Student: What surface does the binder cover on this target, a nuclear transport factor 2 family protein from Pseudomonadota?

Tutor: It covers a target helix, the loop after it and neighboring strands, where greasy and aromatic side chains lie among charged ones.

Student: Here is the target: MSNDLLSPALAAAVQRYFDVLYECDLEKFDRLFHPACHLFTVVDGAEKVLTLAAYREVITARQSPMSQGHPREEALIAAFPLSGDIAMFRLRVRLGTVVYQDHIHFVRSGDEWRIAAKLYAPDC

And the starting binder: QEESAEERFLRLAKAFAELLKDPGYDSEEAIKLARSLVRMFRSEEGDTLRERLEAIAEEDGEKESAEEFIESVEEFLNSFA

Computed backbone of the complex, before any changes:
Amino acid sequence: MSNDLLSPALAAAVQRYFDVLYECDLEKFDRLFHPACHLFTVVDGAEKVLTLAAYREVITARQSPMSQGHPREEALIAAFPLSGDIAMFRLRVRLGTVVYQDHIHFVRSGDEWRIAAKLYAPDC
Amino acid sequence: QEESAEERFLRLAKAFAELLKDPGYDSEEAIKLARSLVRMFRSEEGDTLRERLEAIAEEDGEKESAEEFIESVEEFLNSFA
Repeated sequence: MSNDLLSPALAAAVQRYFDVLYECDLEKFDRLFHPACHLFTVVDGAEKVLTLAAYREVITARQSPMSQGHPREEALIAAFPLSGDIAMFRLRVRLGTVVYQDHIHFVRSGDEWRIAAKLYAPDC
Repeated sequence: QEESAEERFLRLAKAFAELLKDPGYDSEEAIKLARSLVRMFRSEEGDTLRERLEAIAEEDGEKESAEEFIESVEEFLNSFA
């Protein structure tokens, strides 16, 4: 399942997600993430939940892959449109020494696609 | 105000390490500590701090540098993907 089935606007939003992680650009972050976004993972049986504000602190503190000169390692694995205004993606992104797989949930908010939820786990 | 920059860094580093011993640690608290530690160490104003921390490590005969510790803090921040 490739980008052949994506609208240009939604494909651009996925690219902006990759750009935010690569650059750690807070202006791009603030435009892409829905204010109500939460992040979820489970590590060794322990649930970890972040508000958007907490995740923004992570992005702020992080030394970006771009500033470190890292090559980009990003993939769209699968796309699951639900309606004209809701879609979920399985994405794969390297961050430092770990590759993460994400379930990224987009909603259309006004004229923009915004991320409403991110669930993630390392790809072992 | 009487606490030196290196004393503050070491105190926060200890607090961070102690916090992470509990698998149910408060992620927001841990992230705030991590951000403070990285900002102190990596900022342009941190040159004096890095020098002083290096001197303390050499005086104490410690093998693990503040740089190695900060790299582990940065890995922690990356764990939120």

How do we know what a mutation does?

Tutor: Every structure here is a model and every binding outcome a prediction drawn from it, with nothing measured. Each design is compared with the baseline, the best so far. Mutations are always in the binder, and the partners they touch are the target's.

Student: What does S79->Y do? That serine, in binder helix 4, only grazes the target's Y100 and Y120.

Tutor: Computed binding goes down sharply. The tyrosine still only grazes them, though binder A81 gains a backbone hydrogen bond to K118. The ring may be bulk with nowhere useful to sit.

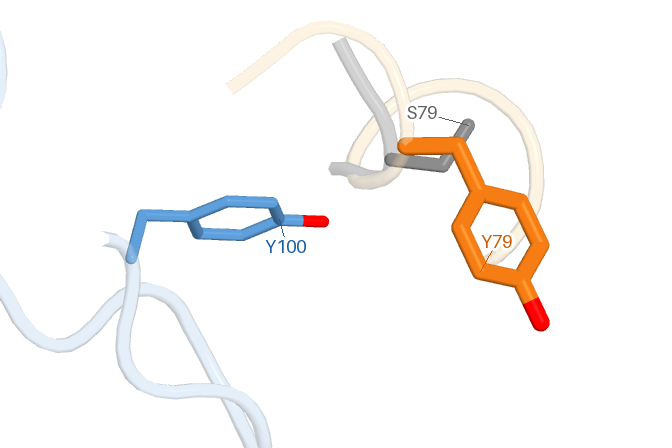
S79->Y beside target Y100, with the old side chain gray, the new one orange and target residues blue. Here and below, any dashes link polar atoms that lie close in one sampled model; the text goes by what most predictions agree on, which may be fewer bonds.

Student: And L77->M, also in helix 4? The leucine rests against V58 and A61, and its backbone bonds to R62.

Tutor: It comes out behind in the prediction. Methionine keeps V58 and the backbone bond but loses A61, and new hydrogen bonds elsewhere don't compensate. Branched leucine probably fits this patch better.

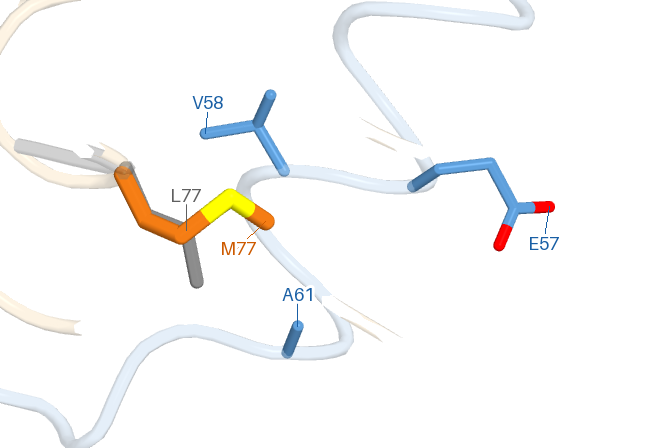
L77->M near target E57, V58 and A61.

Student: What about P23->V, I31->M and E75->D together?

Tutor: Loop residue P23 has a backbone bond to K48, I31 in helix 2 lies against L50, E57 and V58, and E75 has no stable partner. The design badly underperforms in silico. No reliable binding arrangement emerges, so I can't single out a mutation.

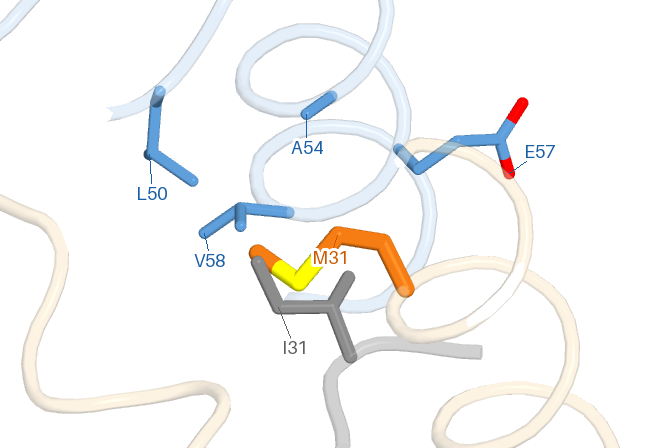
I31->M with target L50, A54, E57 and V58.

Student: Suppose we combine E28->V, S79->W and A81->Y.

Tutor: E28 in helix 2 touches A54, and S79 brushes Y100 and Y120. The terminal A81 nestles against those tyrosines, its backbone bonding to Y55 and R62. The modelled interface deteriorates severely, leaving the binder's placement uncertain. Two large rings might overcrowd the tail's site, though neither is isolated here.

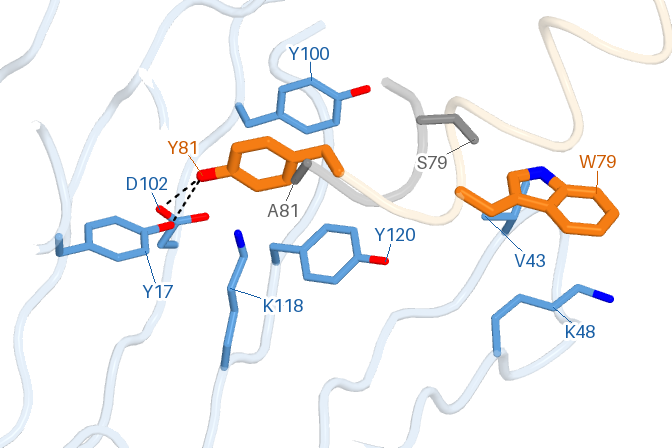
A81->Y and S79->W among target Y17, Y100, D102, K118 and Y120.

Student: How do Y25->R, S27->R and I31->H fare? Y25 leans on K48 from a loop, S27 skims K48 and L50, and I31 covers L50, E57 and V58.

Tutor: They are predicted to be strongly deleterious, with no trustworthy contacts to inspect. Arginines near K48 could be repelled, and histidine may be too polar for L50 and V58.

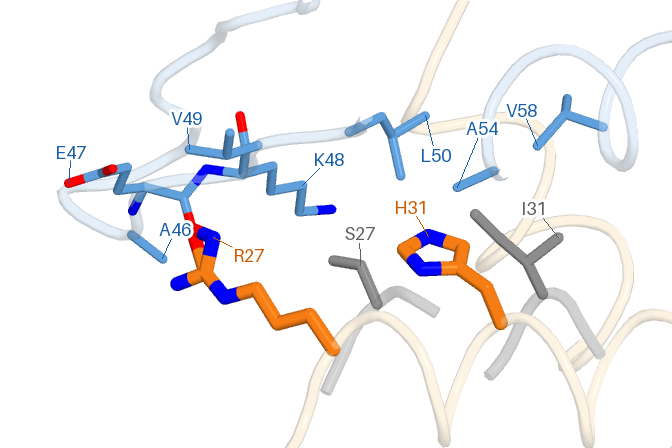
I31->H and S27->R near target K48, L50, A54 and V58.

Student: What happens with N78->L? This helix 4 asparagine hydrogen bonds to R62, touches L95 and makes a backbone bond to Y100.

Tutor: It is predicted to be neutral, so the baseline stays. Leucine keeps L95 and the backbone bond, and lies against R62. Nonpolar contact apparently makes up for the lost hydrogen bond.

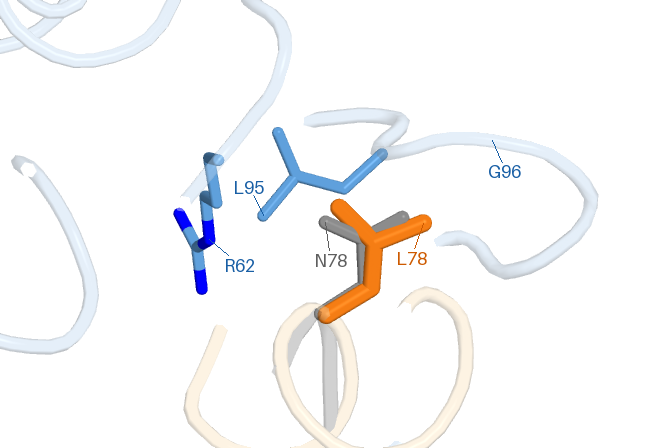
N78->L beside target R62 and L95.

Student: And Q1->S, Y25->G and F80->I? Q1 has no lasting contact, Y25 rests on K48, and F80 in the tail sits on L50 and V58.

Tutor: Computed binding goes down. G25 loses K48, while I80 keeps its partners, adds Y55 and takes over A81's backbone bond to R62. Removing the tyrosine and loosening its loop may be the cost, but the effects are entangled.

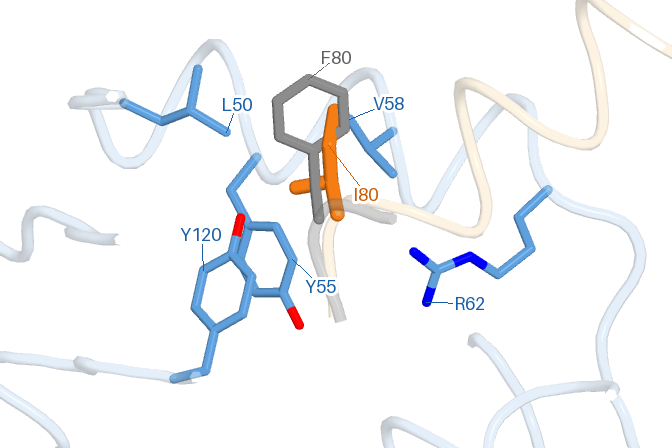
F80->I among target L50, Y55, V58 and R62.

Student: What of G24->W, at a loop glycine with no regular partner?

Tutor: It comes out far behind in the prediction, although tryptophan reaches A46. Glycine permits backbone angles that other residues resist, so the loop may be strained.

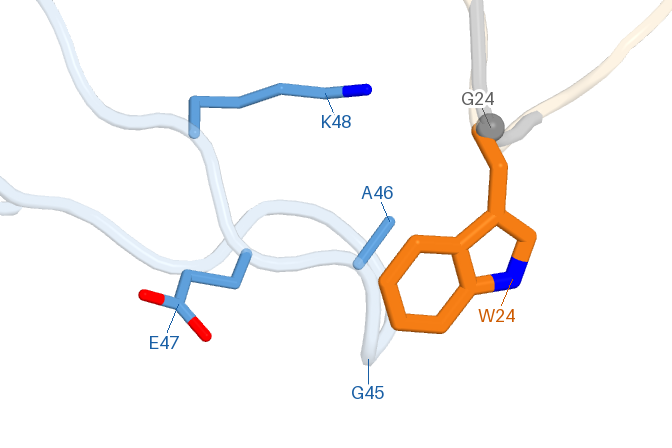
G24->W near target G45, A46, E47 and K48.

Student: Take G24->E, L77->Q and A81->F. G24 is free of the target, L77 touches V58, A61 and R62, and A81 meets Y55, R62, Y100 and Y120.

Tutor: The modelled interface deteriorates greatly, with no dependable fit. Losing the glycine, putting a polar group on a greasy patch and crowding the terminus are all plausible causes.

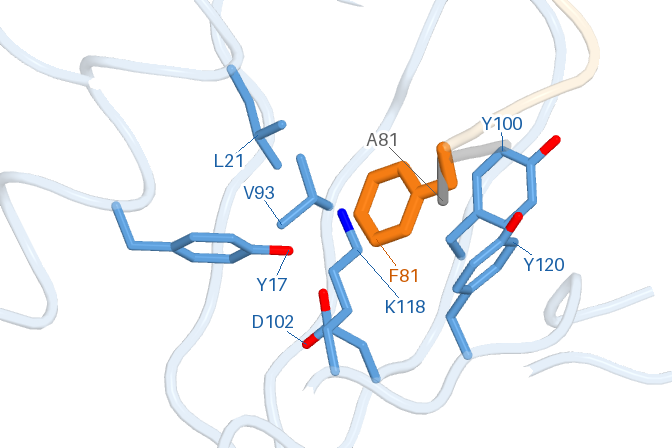
A81->F among target Y17, L21, V93, Y100 and Y120.

Student: And A81->S alone, where alanine sits against Y100 and Y120 with backbone bonds to Y55 and R62?

Tutor: Computed binding goes up, making this the new baseline. Serine keeps those contacts and adds a hydrogen bond to D102 and a backbone bond to K118, although binder L77 slips off V58. The K118 bond also appears in losing designs, so a small hydroxyl reaching D102 is the likelier explanation.

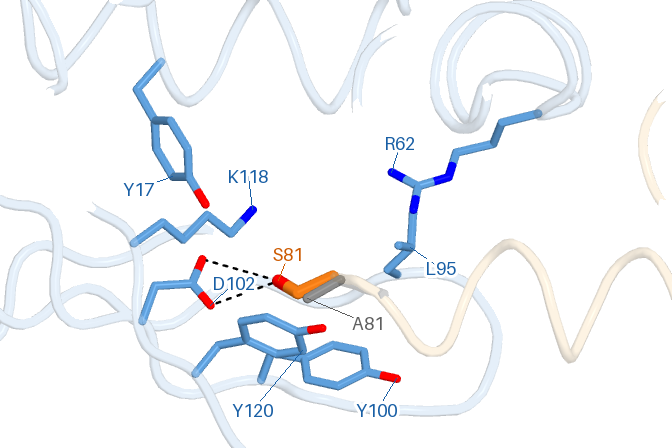
A81->S with target Y100, D102, K118 and Y120.

Student: From there, what about S27->L, R35->T and F80->L?

Tutor: S27 skims K48 and L50, and F80 covers L50 and V58. R35, in helix 2, forms a salt bridge with E57 and lies along T60 and A61. This design underperforms heavily in silico and finds no convincing placement. Threonine cannot make that salt bridge, which may contribute.

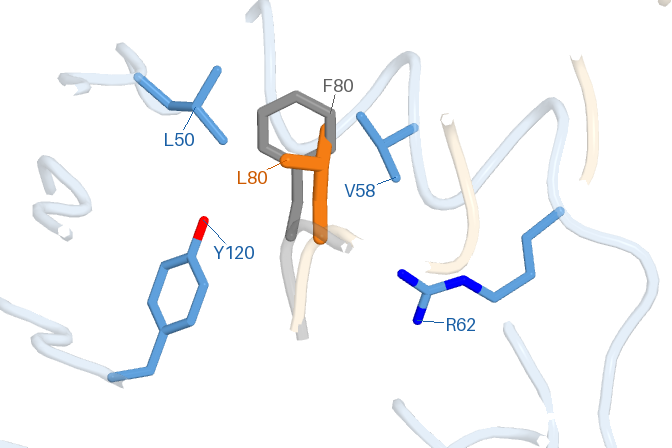
F80->L near target L50, V58, R62 and Y120.

Student: How about N78->Q, F80->V and S81->D? N78 engages R62, L95 and Y100, F80 touches L50 and V58, and S81 bonds to D102, Y55, R62 and K118.

Tutor: Computed binding drops steeply, and the geometry is too uncertain to read. Aspartate would put negative charge beside D102, and valine may underfill its site, but these are inferences.

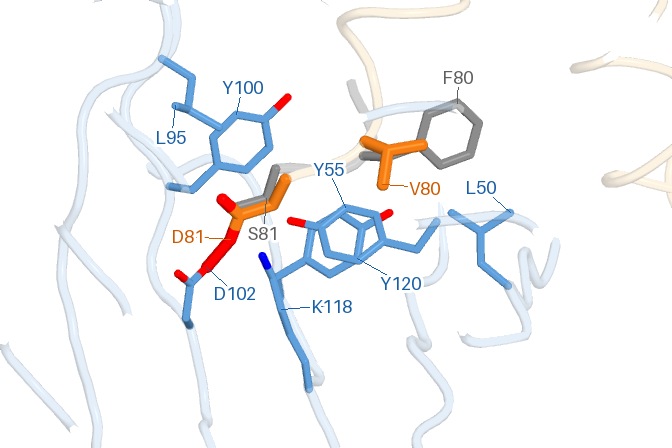
S81->D and F80->V with target L50, Y55, D102 and K118.

Student: What comes of P23->E, R35->K and E75->D? P23 bonds to K48 through its backbone, R35 pairs with E57 and touches T60 and A61, and E75 just brushes T97.

Tutor: The combination is predicted to be highly deleterious. E23 and D75 hold no contact, and K35 keeps the salt bridge and A61 but loses T60. The tail gains hydrogen bonds, to no avail. Proline's rigidity may have held the loop against K48, though its role isn't isolated.

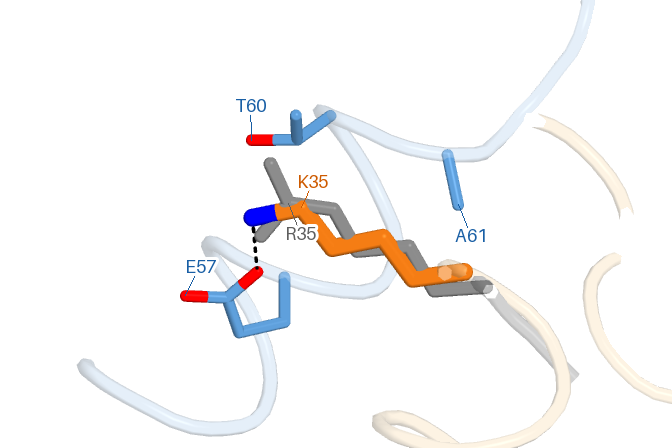
R35->K alongside target E57, T60 and A61.

Student: And I31->V, V38->T and F80->I? I31 contacts L50, E57 and V58, V38 in helix 2 grazes A61, and F80 rests on L50 and V58.

Tutor: The modelled interface improves, and this becomes the baseline. V31 retains only V58, T38 still grazes A61, and I80 adds Y55 and a backbone bond to R62. Binder Y25 gains a backbone bond to K48, S27 settles on L50, and E28 bonds to T51's backbone. Smaller side chains may let the binder seat closer. F80->I also appears in a losing design, so it cannot take the credit alone.

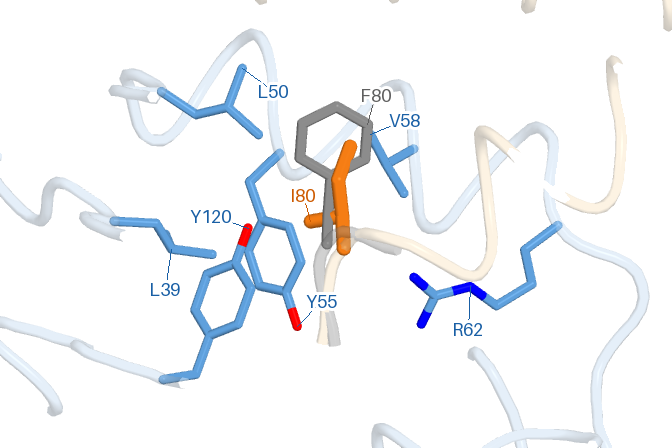
F80->I with target L39, L50, Y55, V58 and R62.

Student: What do S27->I, E58->N and E68->D do? S27 now touches L50, while the binder's E58 and E68, in helices 3 and 4, have no steady partners.

Tutor: Computed binding is about level, so they aren't kept. I27 touches both K48 and L50, and the other two remain unengaged. Binder E28 picks up A54 and E74 reaches Q63, without evident benefit.

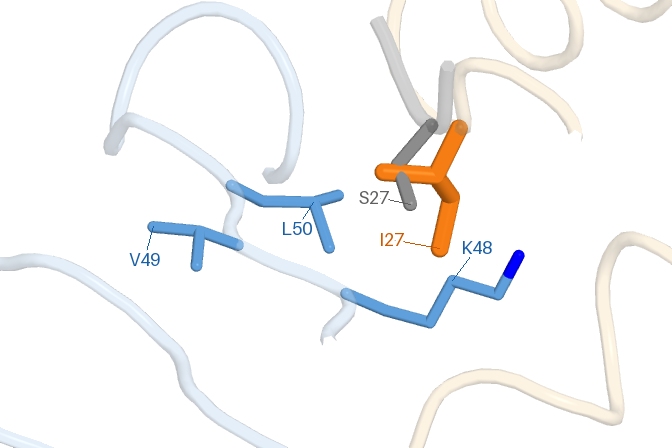
S27->I, from the combined design, near target K48, V49 and L50.

Student: And S27->I by itself, replacing that same serine on L50?

Tutor: It comes out well behind in the prediction. Isoleucine again touches K48 and L50, but binder Y25 loses its hold on K48, and L77 loses V58. The added bulk may displace the loop, though the contacts don't explain why the two distant mutations would offset that.

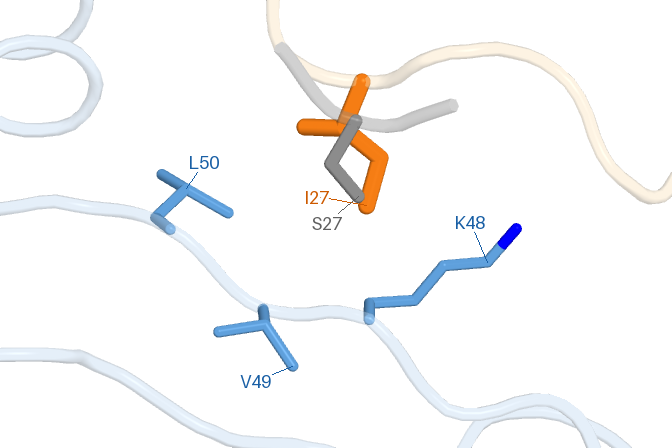
S27->I alone, near target K48, V49 and L50.

Student: What about S72->A, at a helix 4 position with no consistent target contact?

Tutor: It is predicted to be neutral and isn't carried forward. Alanine makes no contact either. Binder T38 settles on A61 while N78 loses its hydrogen bond to R62, perhaps an even trade.

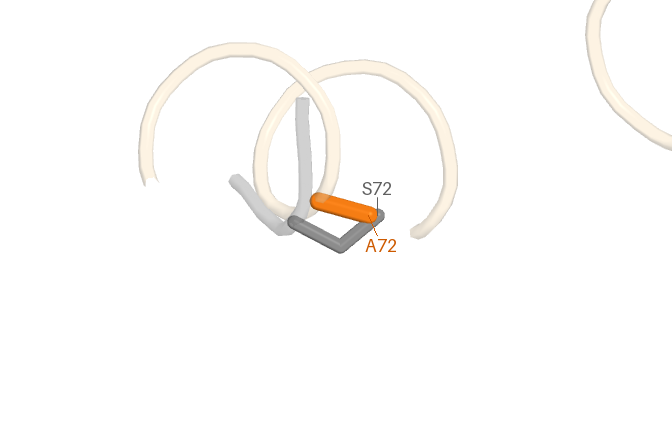
S72->A, with no target residue close enough to draw.

Student: Which design is best overall?

Tutor: The one carrying A81->S, I31->V, V38->T and F80->I. It far outperforms the start in silico, with a confidently modelled interface.

Its sequence is: QEESAEERFLRLAKAFAELLKDPGYDSEEAVKLARSLTRMFRSEEGDTLRERLEAIAEEDGEKESAEEFIESVEEFLNSIS

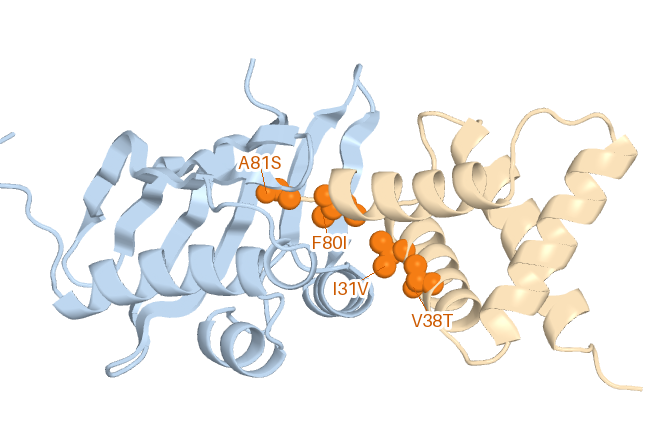
The final complex, with the target pale blue, the binder pale orange and side chains that differ from the start as orange spheres.

Student: So what does this target want from a binder?

Tutor: The predictions favor a compact tail whose backbone bonds to target Y55, R62, Y100 and K118, with a small hydroxyl at binder position 81 for D102. They favor branched nonpolar side chains around target V58: L77, and I80 with V31, a pair supported only in combination with T38. Position 78 accepts asparagine or leucine. The best design also keeps R35 paired with target E57, E28 bonded to T51, and the P23, G24, Y25 loop beside K48, though of these only G24 is mutated alone.

The predictions argue against large rings at binder positions 24 and 79, methionine at 77, and isoleucine alone at 27. With less certainty, since they come only in combinations, avoid aromatic or acidic residues at 81 and polar ones at 31 and 77.